# Mutations in a minibinder against an Activator of Hsp90 ATPase homologue 1/2-like protein

The starting design was a helical minibinder of 63 residues that laid its second and third helices across the methionine-rich strands and neighboring loops of its target. That target was an Activator of Hsp90 ATPase homologue 1/2-like C-terminal domain-containing protein from Alphaproteobacteria, or possibly one domain of it. All structures and binding outcomes described here were computed rather than measured.

Target sequence: MTDQPNWVRLQRTFDAPIEVIWNMWTDPDLFKQWYGPMGMRVPTAEMDVTVGGTRKINMVMKTPEREMSMWFIGVYKEVNAPHRLVYTESMCQPDGTLIPPQSMGMPEGSPDITEVIVVLSEADGKTQMTMVHVGVPVGTAGEGGWNQALDKLVELANSQR

Starting design: MTEEEKRALEEFKELLEELRRSEEGRRNYDAIARAFLRLVKKYPNVPDEVMNELFVQFYYAFR

Folding the sequences together gives this model.
């Protein structure tokens, strides 16, 4: 039996109703405001938030010298508003063609398709969130980037309450 | 390929290997981002397509 690494699993508590946090993940105009680590922007977020719906996200790092861009594509697997959202995420070309991790020098076995699982619950007027990113190991810069993004989410949720 | 492109690619590969060997390269997004952005600034004449591929490679390397 081959051991699997632990995947990124992060938790946040929001002083906001569950529907506010749900909208942060499912409304593209809100999602674009918090997604990505520091230094990244999301100028384009196409999100058909229904089971089987497609998502396509542009993430950009802009410096005075240049703008650098990457794209993600995925499919919503579960949409149980306002408690549970599951979608896939893969890196792609602007036209949606997948970029295999191995073509970019990642080890064989690195997953082409990852999965984001978001679970929300409400207690005592606050929202609890657990986010798991299946395919992204704990203890990586990916975990660090997620922490930065989720910190932005907390700030945004506070401003929208 | 220009001499600036060759130097940029070589320095990028060296940085990637250094970061992969270190605790900082595996765990610290800010350190990785700062190191990559320094290369972006150092090589302003590298074509956007080439730099964009390096950007994607950095993201995958530390995801």

On the binder's third helix, Phe55, Tyr59 and Tyr60 sat against a nonpolar surface that included target Met68, Met70, Met91 and Met104. At one edge, binder Val46, Asp48 and Met51 gathered around target Arg66, and at another, binder Tyr29 and Asp30 met target Gln148. Each mutant was made from, and compared with, the best design up to that point, called the baseline.

Mutant 1. Aspartate 48, in the binder's third helix, was changed to arginine. The aspartate had formed a salt bridge with target Arg66. The mutation was predicted to impair binding. Arg48 only grazed that target residue, and although binder Arg20 gained a hydrogen bond to the backbone of target Met104, placing a positive charge near another probably carried a cost.

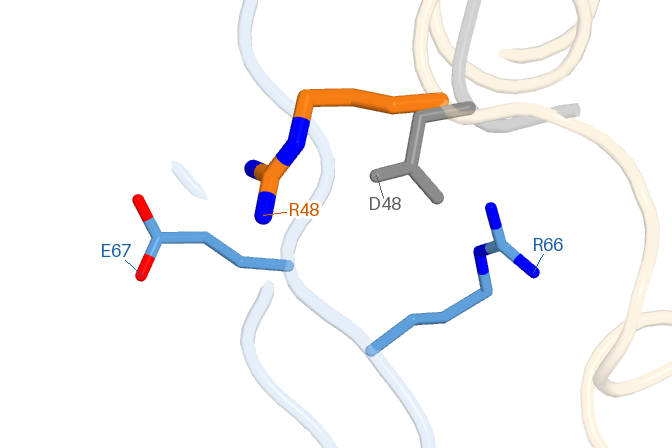
Binder aspartate 48 to arginine beside target Arg66 and Glu67, with the old side chain in gray, the new one in orange and target residues in blue. Dashes in these pictures mark polar contacts in a single prediction; the description keeps to bonds found in a majority of the models.

Mutant 2. Valine 46, in the loop before the binder's third helix, was changed to alanine. Its backbone had been hydrogen-bonded to target Arg66. This mutant was predicted to bind more weakly. The backbone bond survived, but binder Met51 lost its contact with target Met68, among other shifts. The valine side chain may have helped to position the loop and the adjoining helix.

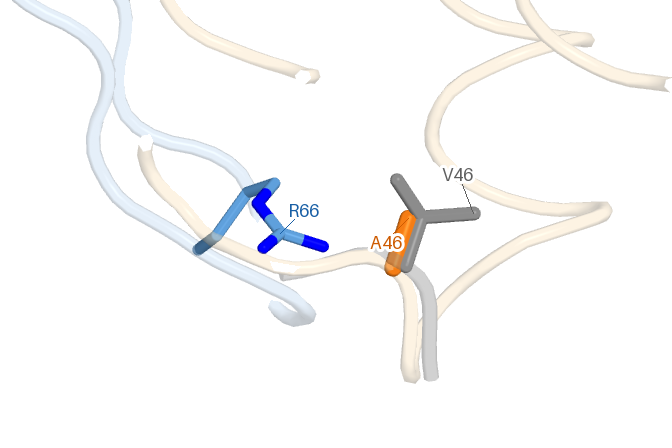
Binder valine 46 to alanine, with target Arg66.

Mutant 3. Arginine 27, in a binder loop, was changed to alanine, and asparagine 28, in the second helix, to valine. The arginine had rested on target Gly139, while the asparagine had brushed target Ala141. The pair was computed to be strongly unfavorable. No reliable bound arrangement emerged, so there were no new contacts to interpret, and the loss could not be assigned to either mutation.

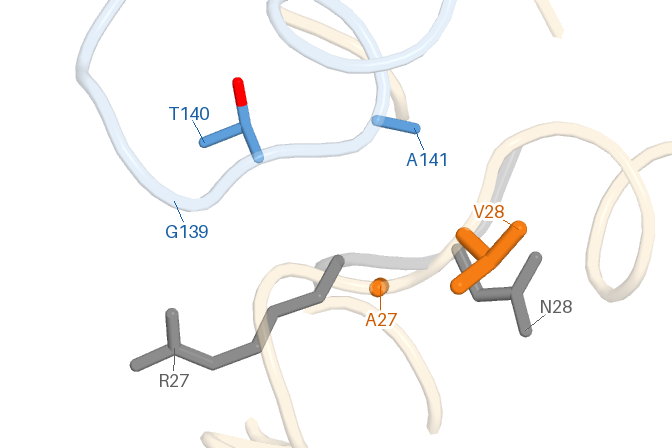
Binder arginine 27 to alanine and asparagine 28 to valine, with target Gly139, Thr140 and Ala141.

Mutant 4. Asparagine 52, in the binder's third helix, was changed to leucine. Its side chain had made a hydrogen bond to the backbone of target Ser69, on a strand. The mutant was predicted to bind far more weakly, and could not be placed on the target with confidence. Leucine is similar in size but its side chain cannot form hydrogen bonds, which suggested that this polar link helped to anchor the helix.

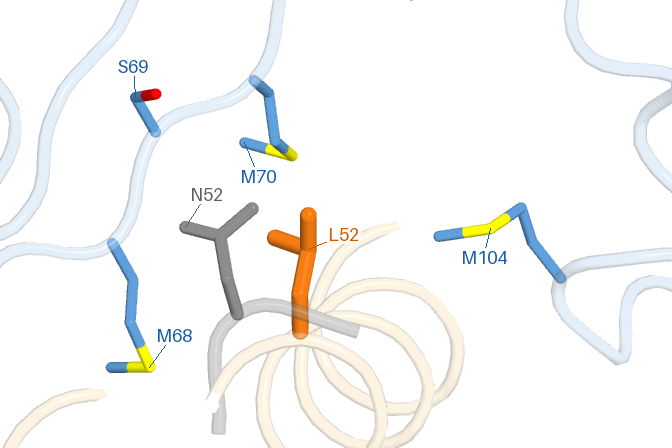
Binder asparagine 52 to leucine, with target Met68, Ser69, Met70 and Met104.

Mutant 5. In the binder's third helix, aspartate 48 was changed to glutamate and alanine 61 to leucine. The aspartate had been paired with target Arg66, and the alanine had just reached target Met106. Together the mutations were predicted to improve binding, and both entered the baseline. Glu48 made only a glancing contact in place of the salt bridge, and Leu61 had no consistent target partner. Elsewhere, binder Arg20 bonded to the backbone of target Met104 and lay against target Gly105, while binder Asn52 settled onto target Ser69. Neither mutation could be credited alone, but comparison with mutant 1 suggested that the charge at position 48 mattered more than the salt bridge itself.

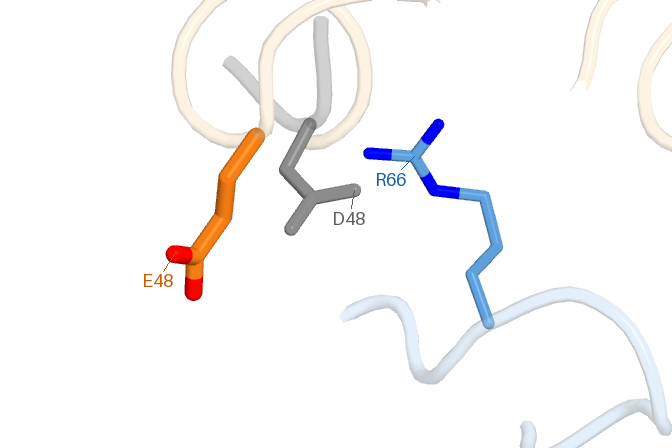
Binder aspartate 48 to glutamate, with target Arg66.

Mutant 6. Tyrosine 59, in the binder's third helix, was changed to methionine. Its ring had lain among the target's Met40, Met59, Met70, Phe72 and Met91. The resulting design was predicted to bind more tightly and became the baseline. The new side chain kept the contacts with target Met40, Met70 and Met91. Binder Phe55 now also reached target Val60, and binder Arg63 reached target Met91, though binder Val56 left that residue and the backbone bond between binder Arg26 and target Ala141 was lost. A flexible, nonpolar side chain may have fitted this methionine cluster more easily than a rigid ring bearing a hydroxyl.

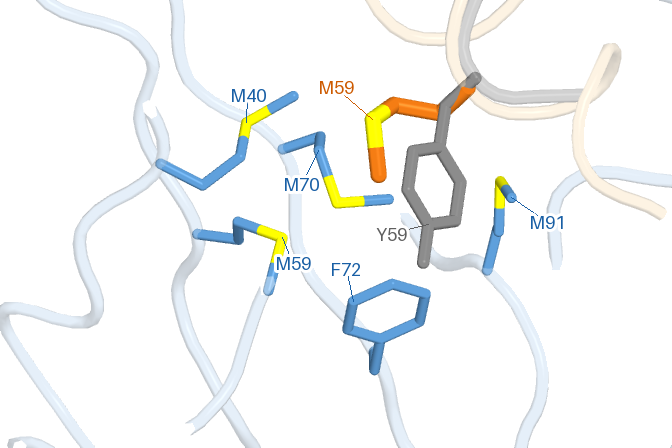
Binder tyrosine 59 to methionine, among the target's Met40, Met59, Met70, Phe72 and Met91.

Mutant 7. Glutamine 57, which leaned on target Met104 from the binder's third helix, was changed to leucine. The substitution was computed to be unfavorable. Leu57 still touched the methionine, but binder Arg20 came away from target Met104 and Gly105, and binder Lys41 from target Glu65. A greasier side chain looked chemically suitable, yet it may have shifted the binder at the expense of other contacts.

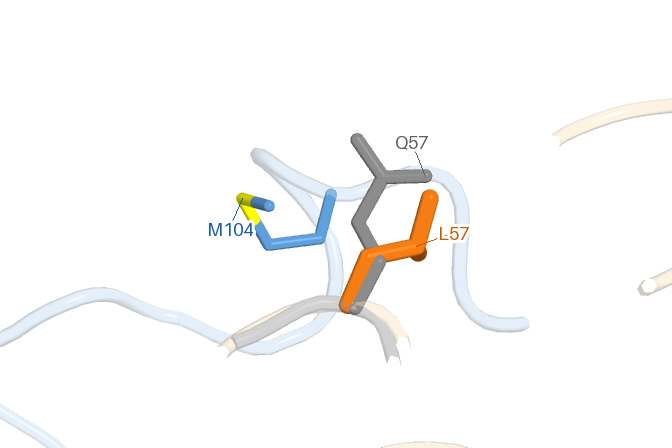
Binder glutamine 57 to leucine, with target Met104.

Mutant 8. Aspartate 30, in the binder's second helix, was changed to glycine. It had been hydrogen-bonded to target Gln148. Predicted binding was about the same, and the baseline was kept. Gly30 made no lasting target contact, while the backbone bond between binder Arg26 and target Ala141 returned. The aspartate's bond therefore appeared either minor or readily offset.

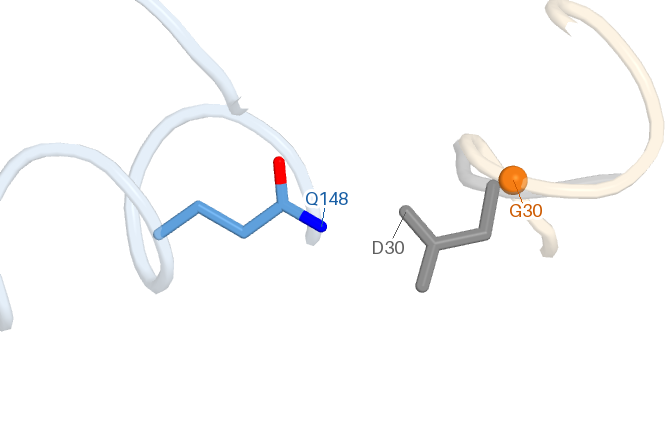
Binder aspartate 30 to glycine, with target Gln148.

Mutant 9. The binder's loop residue arginine 27 was changed to serine. In this baseline the arginine had no persistent contact with the target. The mutation was computed to be roughly neutral and was not carried forward. Ser27 skimmed target Gly139, Thr140 and Ala141. The long side chain seemed dispensable, which cast some suspicion on the Asn28 mutation in mutant 3, although that was never tested alone.

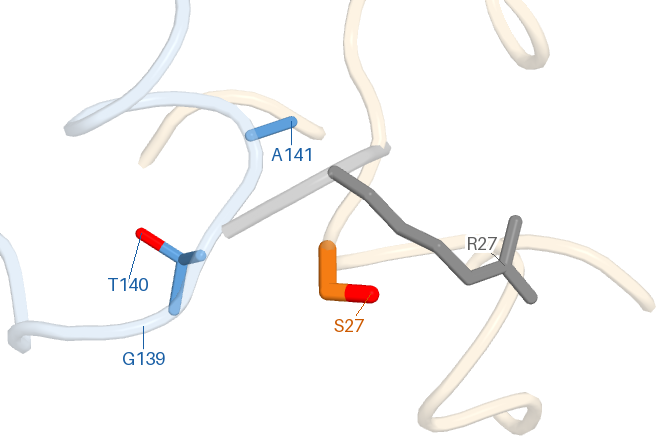
Binder arginine 27 to serine near target Gly139, Thr140 and Ala141, with the old binder superimposed on the new pose.

Mutant 10. Valine 56, in the binder's third helix, was changed to leucine. The valine had nestled against target Ile99 and Met104. Lengthening it was predicted to impair binding. Leu56 touched target Met70 and Ile99, while binder Asn52 lost its close fit against target Ser69 and binder Phe55 drew back from target Val60. The extra bulk probably nudged the helix away from the target's strands.

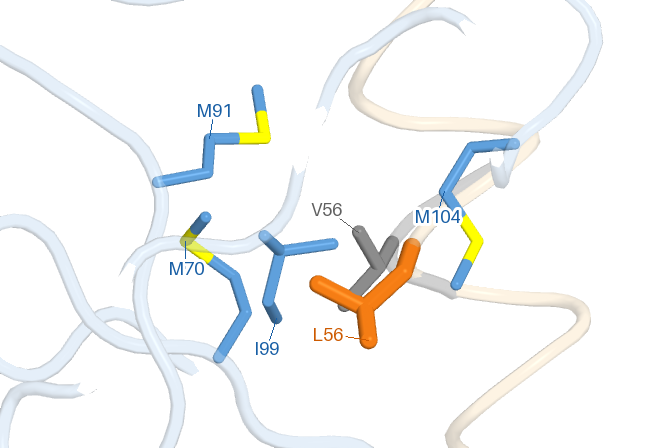
Binder valine 56 to leucine, with target Met70, Met91, Ile99 and Met104.

Mutant 11. Methionine 51, in the binder's third helix, was changed to glutamate. It had lain against target Arg66 and Met68. The glutamate version was predicted to bind more weakly. Glu51 kept both partners and even formed a salt bridge with the arginine, but binder Val40, Lys41 and Asn52 lost their packing against target Arg66, Glu65 and Ser69, respectively. The new ion pair may not have repaid the cost of partly burying a charge beside a methionine.

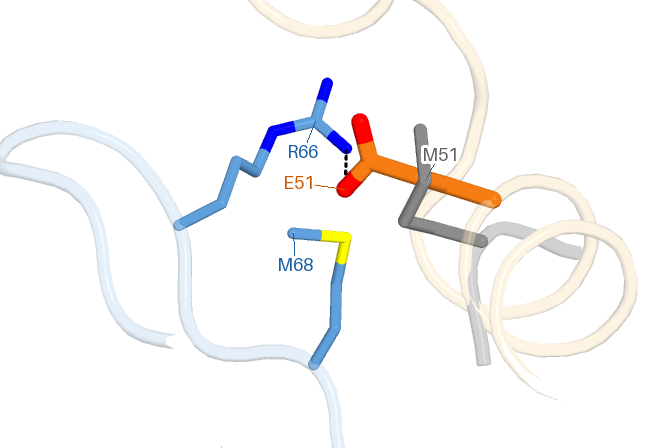
Binder methionine 51 to glutamate, with target Arg66 and Met68.

Mutant 12. Valine 46, the binder loop residue whose backbone bonded to target Arg66, was changed to tyrosine. This mutation was computed to be unfavorable. The backbone bond remained, but binder Asn52 and Phe55 no longer pressed against target Ser69 and Val60. Since both a smaller and a larger residue fared worse, valine's shape probably suited the loop, though its direct target contact did not explain the preference.

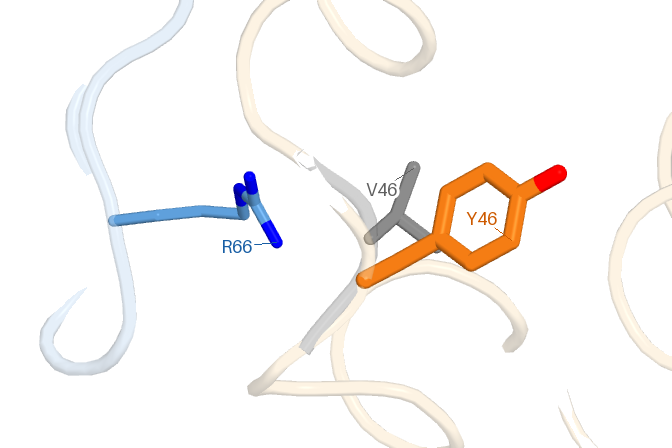
Binder valine 46 to tyrosine, with target Arg66.

Mutant 13. Two binder mutations were combined, arginine 27 to serine and valine 56 to leucine. The arginine had lacked a regular partner, and the valine had touched target Ile99 and Met104. The combination was predicted to impair binding. Ser27 again brushed target Gly139 to Ala141. Leu56 kept both of the valine's partners and added target Met70, yet the packing at target Ser69 and Val60 was lost once more. Given mutants 9 and 10, the leucine was the likely cause.

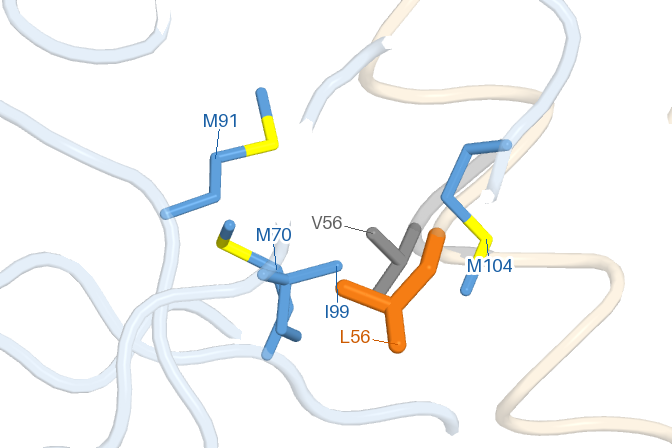
Binder valine 56 to leucine in the double mutant, with target Met70, Met91, Ile99 and Met104.

Mutant 14. Tyrosine 29, in the binder's second helix, was changed to alanine, and glutamine 57, in the third, to lysine. The tyrosine had rested on target Pro37 and Gln148 and bonded to the backbone of target Met38, and the glutamine had touched target Met104. The double mutant was predicted to bind more weakly. Ala29 reached only target Gly144, whereas Lys57 kept the glutamine's partner. Losing the ring and its hydrogen bond was a plausible cause, but the lysine could also have contributed.

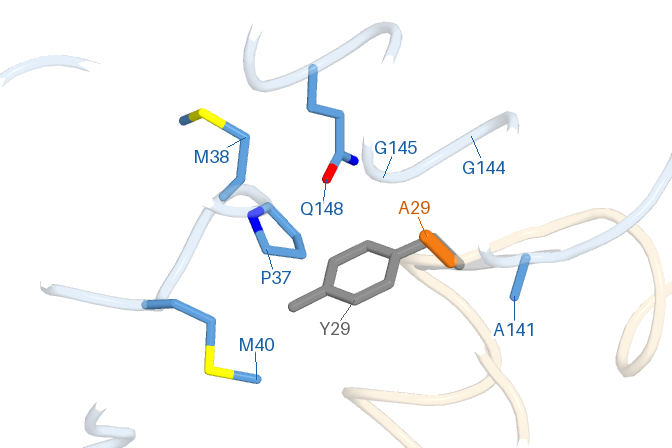
Binder tyrosine 29 to alanine, with target residues including Pro37, Met38, Gly144 and Gln148.

Mutant 15. In the binder's second helix, aspartate 30 was changed to glycine and alanine 33 to isoleucine. The aspartate had bonded to target Gln148, and the alanine had made no sustained target contact. These mutations were jointly computed to be unfavorable. Gly30 gave up the bond and Ile33 reached target Met61, while binder Arg20 separated from target Met104 and Gly105, and binder Met51 from target Met68. Because the glycine alone had been neutral, crowding by the isoleucine, perhaps in a helix loosened by glycine, seemed the likelier explanation.

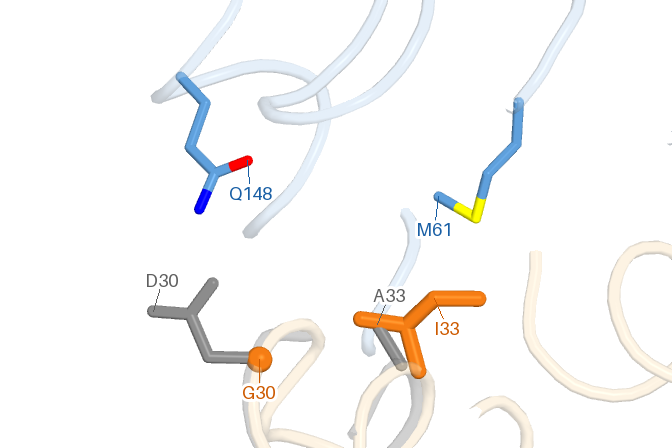
Binder aspartate 30 to glycine and alanine 33 to isoleucine, with target Met61 and Gln148.

Mutant 16. Binder aspartate 30, the hydrogen-bond partner of target Gln148, was changed to serine. The mutation was predicted to leave binding essentially unchanged, so the baseline stood. Ser30 bonded to the same glutamine, suggesting that a negative charge was not needed here.

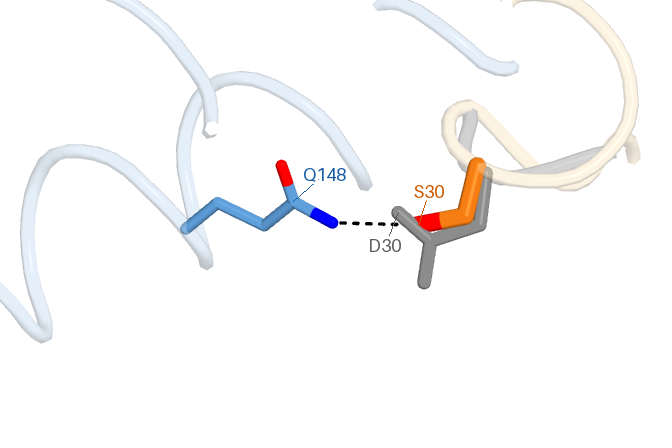
Binder aspartate 30 to serine, with target Gln148.

The best design overall was mutant 6, which carried aspartate 48 to glutamate, tyrosine 59 to methionine and alanine 61 to leucine. It was predicted to bind far more tightly than the starting design, and its interface was modelled with confidence.

Final design: MTEEEKRALEEFKELLEELRRSEEGRRNYDAIARAFLRLVKKYPNVPEEVMNELFVQFMYLFR

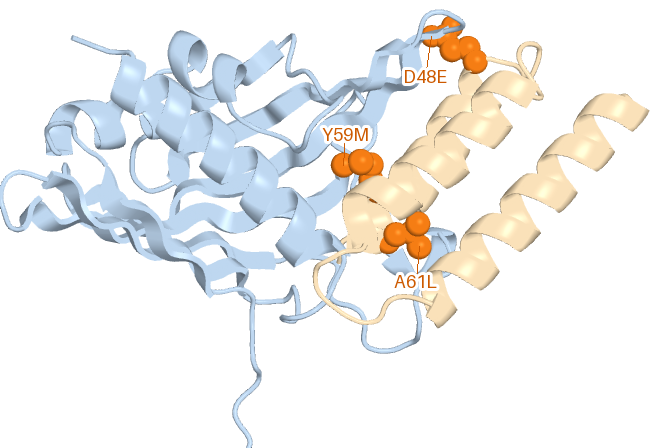
The whole final complex, with the target in pale blue, the binder in pale orange and the side chains that differ from the start as orange spheres.

The predictions favored a binder whose third helix covered the target's methionine-rich surface with well-fitted nonpolar side chains. Binder Phe55 and Tyr60 contacted it broadly, though neither was varied. Around them, methionine was preferred to tyrosine at 59 and to glutamate at 51, and valine to leucine at 56. Polar links to the target backbone also appeared to matter, most clearly from binder Asn52 to target Ser69, and less certainly from binder Tyr29 to target Met38.

At the edges, the predictions favored valine at binder position 46, glutamine at 57 and an acidic residue at 48 near target Arg66, while position 27 tolerated serine and position 30 serine or glycine. They argued against a positive charge at 48, a nonpolar residue at 52, replacing Arg27 and Asn28 together with nonpolar residues, and added bulk at 56 or, probably, 33. An extra contact or salt bridge was not enough to improve predicted binding when the surrounding fit deteriorated.